Designing a minibinder against GfcR

The site on GfcR, an archaeal transcriptional regulator, poses a mixed chemical problem. Aromatic and aliphatic side chains lie among serines, asparagines and positively charged groups, so a binder has to cover greasy surface while offering partners to the polar atoms it shields from water.

Target sequence: MKSLEELYNRALELKNKGMSDKEISTELHLSVNTITWLLSKDLRGNRISDTKIGWRSIGVYGNRIEKIAEIMGDIIMEDVSMDNVTSIMGITINGIPYATMLSDLLERELIVYRPHPSRKEGMFSSNFAGVKGKKVVIIDDVISTGETMKRTIDDVRSQGGEVILCVVLVSKISSDEINNVPVRSLIRATMVG

Starting binder, 63 residues in three helices: SEEEEKDIQEDLEFLKFLVSDFKNGGSASPAIIKDLYEFILENYDLSDEDLDRMDAIYVKAFQ

Predicted structure:
Amino acid sequence: MKSLEELYNRALELKNKGMSDKEISTELHLSVNTITWLLSKDLRGNRISDTKIGWRSIGVYGNRIEKIAEIMGDIIMEDVSMDNVTSIMGITINGIPYATMLSDLLERELIVYRPHPSRKEGMFSSNFAGVKGKKVVIIDDVISTGETMKRTIDDVRSQGGEVILCVVLVSKISSDEINNVPVRSLIRATMVG
Amino acid sequence: SEEEEKDIQEDLEFLKFLVSDFKNGGSASPAIIKDLYEFILENYDLSDEDLDRMDAIYVKAFQ
């Protein structure tokens, strides 16, 4: 198969002929889980569950992600001297598209951080830059409580790095800093009441 | 298990396929790539090595 559309149409054709997901899995050389996942997506017009993320009009188009990253880049260059920035860090999952494009735009190293859902400490992905001795700008999509960002800043510091700035699409916190690191957002969402 | 590890490797190859499809102007989108990334995370107990590889694949979509 040369395209996702061809693969989806083939899987759907086999399903419509009465093949089980296991039989389709064997035919197309994909796991049963992947066949189930693929057939749950209506690629002809109906994307499942992007609505819980809240940024679908941006997040489904690479060119719109790029335009947002350009705005983030302007914010970074306004707020800090680029001579004081060694690296751009994306928080998985939603920070990665913006951080990757920013890393290219600003010509800085990319660091990838995976928060852990339940543990205090996350992990730095080994295929990218490390944080030791680095001056880092952290990128994510939304700060809700600030807890993930606090842990991220703490992890960078514990590994010998310095955090210069955090930039996000939306901040839901009232403060303009976390752990003595300035926070900038495109949109500030505040509670009323 | 050996079957779970085979499934993980097949799903990571599929993620690479989606990234390639997106970069070649196909119907894959950043949203569907992210959705598969999350699906793999949620359905397996991935080693750090597999997680690091998955991050490298995901980053390529935006390079």

All structures and outcomes here are computed predictions, untested by experiment. Each design mutates the baseline, meaning the best binder so far.

Changing E to N at position 10, in the binder's first helix, leaves the ranking about the same. E10 hydrogen bonds to the backbone of target S31, whereas the shorter asparagine only grazes target H29 and L30. Binder Y44 picks up a hydrogen bond to that serine, which may compensate. The mutation is not kept.

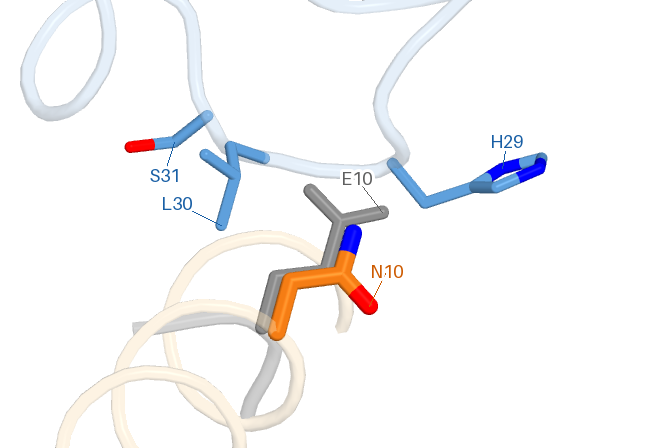
E to N at position 10, with the old side chain gray, the new one orange, and target H29, L30 and S31 blue. Here and below, any dashes link polar atoms that lie close in one sampled model; only those that persist from model to model count as bonds in the text.

With D to P at position 35, in the second helix, the design ranks far worse. D35 hydrogen bonds to target W37 and forms a salt bridge with target K41. The mutant has no reliable placement, but proline removes the carboxylate and tends to break helices, and either could be responsible.

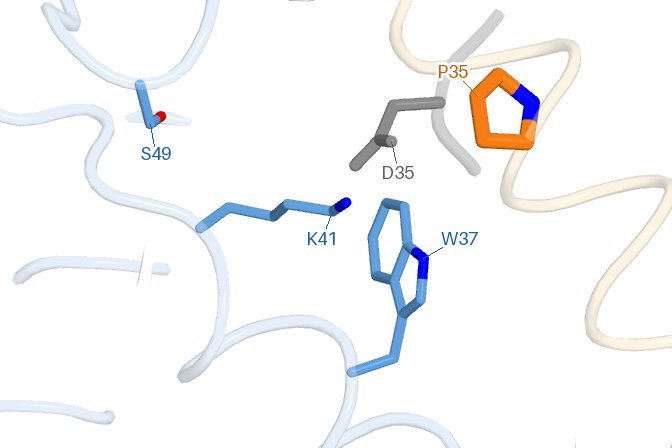
D to P at position 35, with target W37, K41 and S49.

Mutating L to E at position 18, in the first helix, makes little difference and is not adopted. The leucine rests on target L4, while the glutamate hydrogen bonds to target T34. The binder shifts, its D11 leaving target S31 for W37 and K41, so gains and losses seem to cancel.

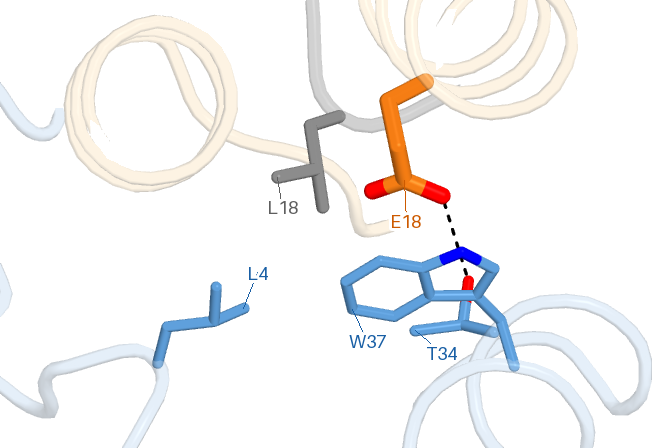
L to E at position 18, with target L4, T34 and W37.

R to D at position 53, in the third helix, is predicted to bind worse. Both side chains merely brush target N127, so local contacts do not explain the result. Elsewhere, binder E10 and Y58 lose hydrogen bonds to the target backbone, possibly an indirect effect of reversing the charge.

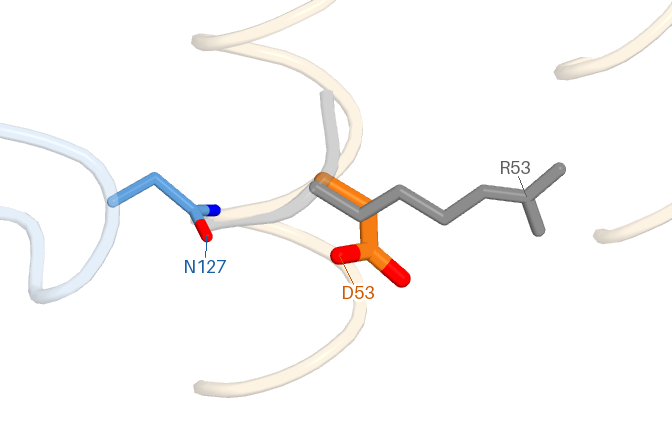
R to D at position 53, beside target N127.

After L to W at position 51, also in the third helix, the modelled interface deteriorates sharply. L51 lies against target R114, and tryptophan keeps that contact while reaching target M123. Farther off, binder P30 loses target V60 and I65 as binder F22 meets target R56 and G59, suggesting that the bulky ring changes how the binder sits.

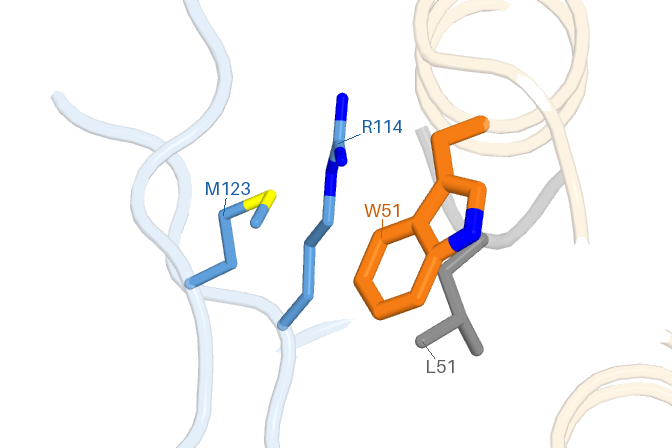
L to W at position 51, with target R114 and M123.

The design with F to W at position 17, in the first helix, ranks level with the baseline, which stays. Either ring covers target S3, L4 and L7, and tryptophan trades target K2 for M1. Binder D21 loses its hold on target L4 while binder I32 gains one, apparently an even exchange.

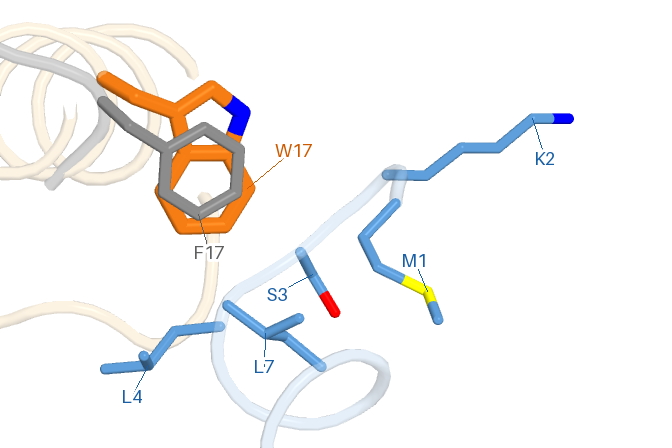
F to W at position 17, with target M1, K2, S3, L4 and L7.

With K to M at position 34, in the second helix, the modelled interface improves. The lysine touches target I93 and hydrogen bonds to target N94, whereas methionine lies against target W55 and I93. A flexible, uncharged chain probably suits these hydrophobic neighbors because it avoids the cost of partly burying a charge. This design becomes the baseline.

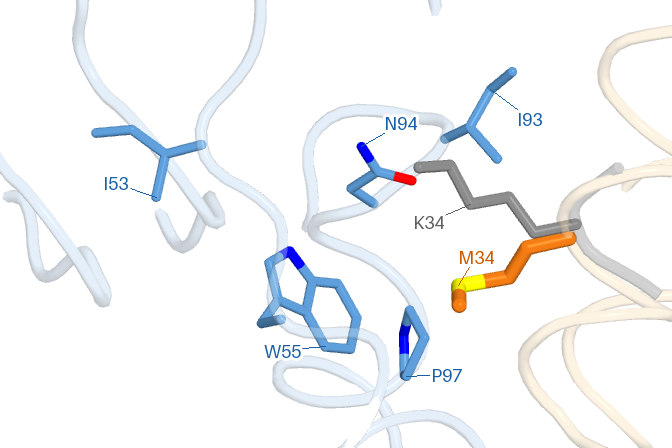
K to M at position 34, with target W55, I93 and N94.

D to E at position 55, in the third helix, is strongly disfavored by the calculation. Both acids form a salt bridge with target R114 and a hydrogen bond with target S125. However, nearby binder D52 loses its packing against target S125 and S126 and its bond to the S126 backbone. The extra methylene may push a closely fitted polar network out of register.

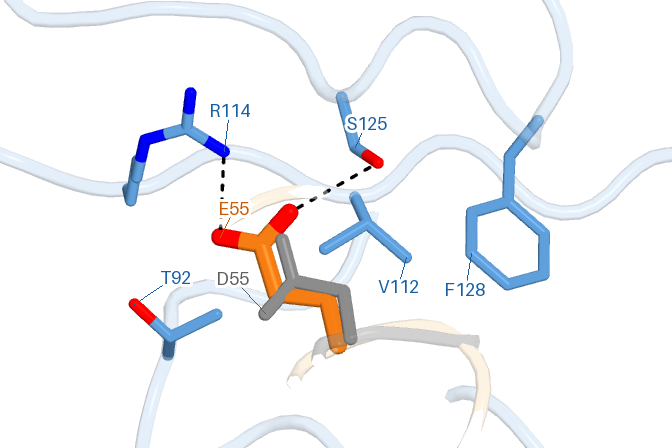
D to E at position 55, with target T92, V112, R114 and S125.

Changing E to W at position 38, in the second helix, makes the design less likely to bind, by the model. In the current baseline, E38 touches target I93 and forms a salt bridge with target R47. Tryptophan retains only the I93 contact, so the lost charge pair is the likely cost.

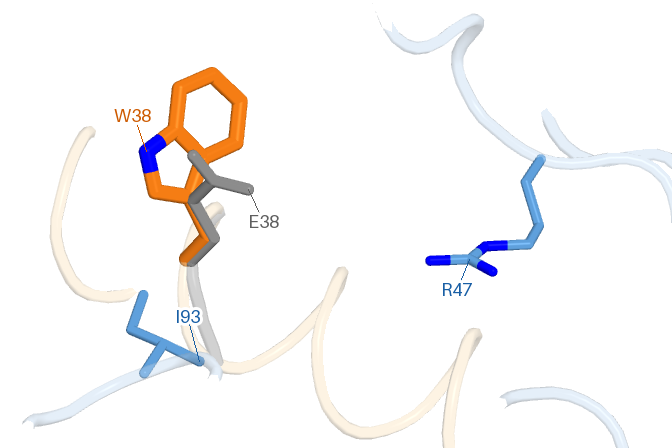
E to W at position 38, with target R47 and I93.

F to L at position 62, near the end of the third helix, ranks far worse. The phenyl ring sits against target P97, T100 and M101, and the model cannot place the leucine variant with confidence. Leucine is also hydrophobic, so the patch seems to need the ring's size or flat shape.

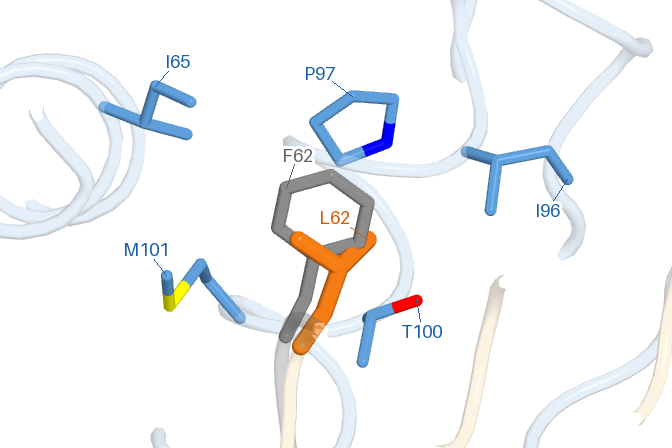
F to L at position 62, with target P97, T100 and M101.

The calculation is indifferent to A to F at position 31, early in the second helix. A31 makes a backbone hydrogen bond with target G59, while phenylalanine lies across target W55, R56 and G59. There appears to be room for a ring but no net benefit, and alanine stays.

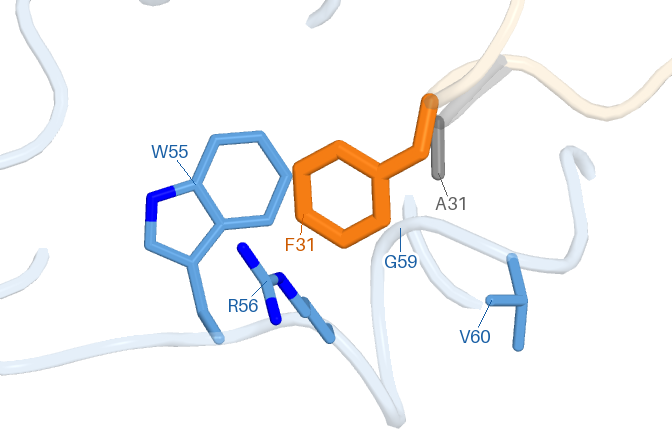
A to F at position 31, with target W55, R56, G59 and V60.

With D to E at position 52, in the third helix, predicted binding is much worse. D52 forms a salt bridge with target R114 and hydrogen bonds along the target loop from S125 to N127. Glutamate keeps much of the loop contact but loses the salt bridge, and binder D55 loses its bond to target S125. The charge is unchanged, which points to length as the problem.

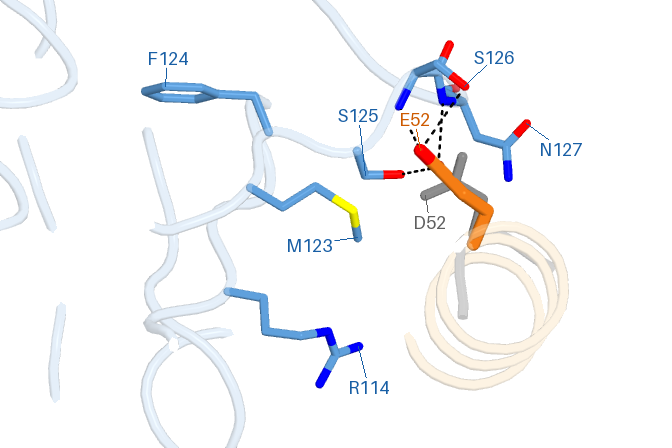
D to E at position 52, with target R114, S125, S126 and N127.

L to D at position 51 is heavily disfavored. An acid might look like a natural partner for target R114, which the leucine touches, yet no dependable complex emerges. Taken with the tryptophan result, this suggests that the position needs a medium-sized nonpolar group against the arginine.

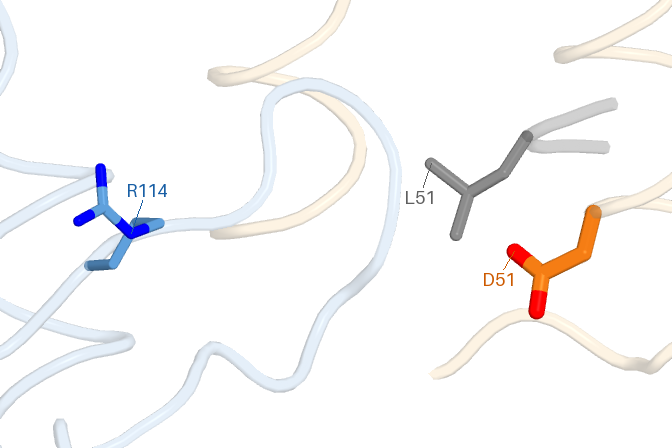
L to D at position 51, beside target R114.

Mutating L to Y at position 41, in the second helix, leaves the ranking essentially unchanged. Leucine skims target I93, and tyrosine is just as loosely in touch with target P115 and P117. The position looks peripheral, and the baseline stands.

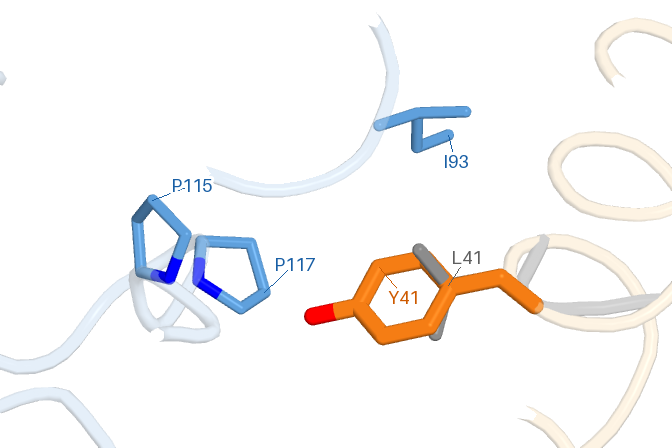
L to Y at position 41, with target I93, P115 and P117.

Y to W at position 58, in the third helix, is predicted to bind about equally well. Both residues hydrogen bond to the backbone of target I93 and cover I93 and I96, with tryptophan also reaching target P97. Each offers an aromatic face and a hydrogen bond donor, which may make them interchangeable. Tyrosine is retained.

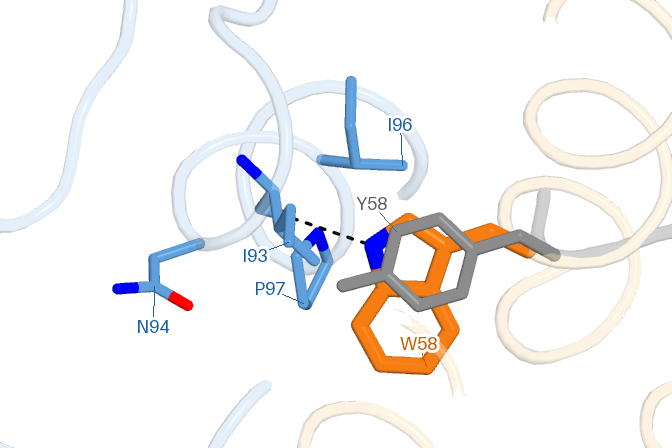
Y to W at position 58, with target I93, I96 and P97.

The design carrying D to F at position 52 is far less likely to bind, by the model. Its placement is too uncertain to read contacts from, but phenylalanine cannot reproduce the carboxylate's bonds to target R114, S125 and S126. Together with the glutamate result, this argues for a short acid here.

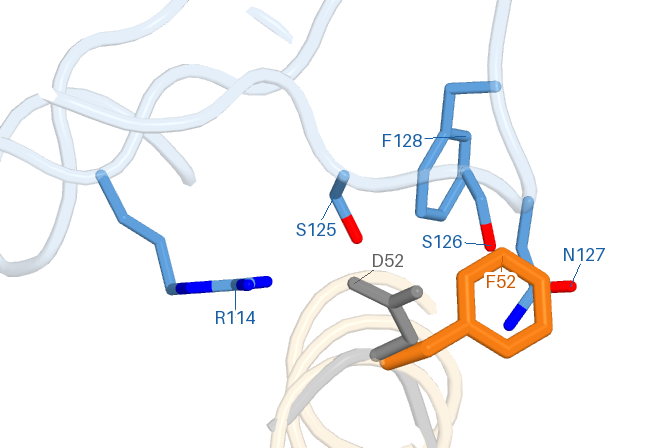
D to F at position 52, laid onto the baseline's pose, with target R114, S125, S126, N127 and F128.

S to T at position 29, in the loop before the second helix, has no appreciable effect and is not carried forward. Both side chains rest on target V60, so the added methyl group seems to contribute little.

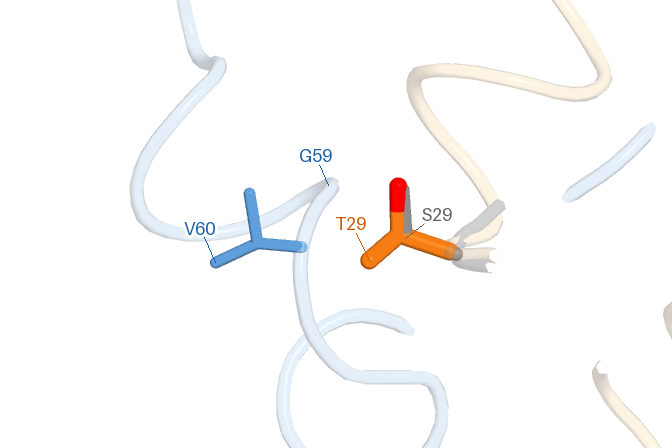
S to T at position 29, with target G59 and V60.

With L to A at position 36, in the second helix, the design ranks better and becomes the baseline. Alanine touches target W37 just as leucine does, while binder I32 leaves that tryptophan and binder Y44 loses its bond to target S31. A smaller side chain may let the helix settle more comfortably, though the contacts alone do not explain the gain.

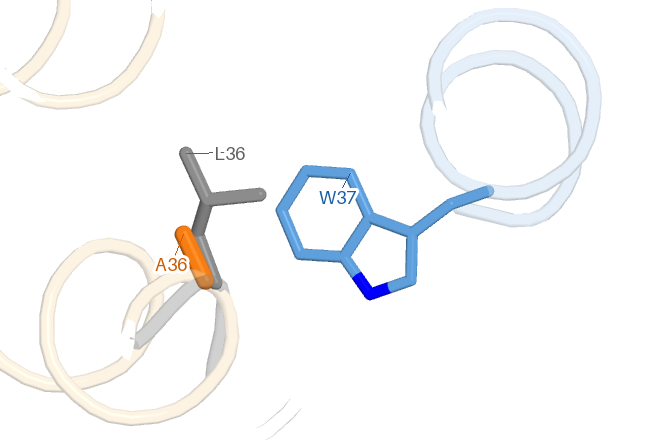
L to A at position 36, beside target W37.

The best design overall combines K to M at position 34 with L to A at position 36. It ranks far better than the start, and its interface is predicted with confidence. In this complex, binder M34 lies against target W55 and P97, and binder D35 pairs with target R56 instead of K41.

Final sequence: SEEEEKDIQEDLEFLKFLVSDFKNGGSASPAIIMDAYEFILENYDLSDEDLDRMDAIYVKAFQ

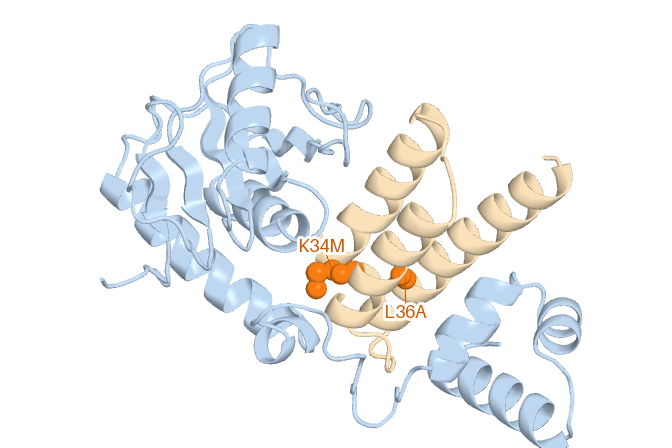
The whole final complex, with the target pale blue, the binder pale orange, and binder M34 and A36 as orange spheres.

The predictions favor a binder whose third helix fits precisely against target R114 and the loop from S125 to N127. That means short acids at binder positions 52 and 55 and leucine at 51. Hydrophobic contacts carry much of the rest: binder F62 against target P97, T100 and M101, an aromatic hydrogen bond donor at position 58 beside target I93, and binder F14 and F17 around target L7, although position 14 is untested. Along the second helix, the model prefers methionine to lysine at 34 and alanine to leucine at 36, and it favors keeping the acids at 35 and 38.

The calculation disfavors lengthening either aspartate at 52 or 55, placing an aromatic at 38, 51 or 52, introducing aspartate at 51 or 53, trading the ring at 62 for leucine, and putting proline at 35. Binder positions 10, 17, 18, 29, 31 and 41 tolerate the mutations tried, with no predicted gain.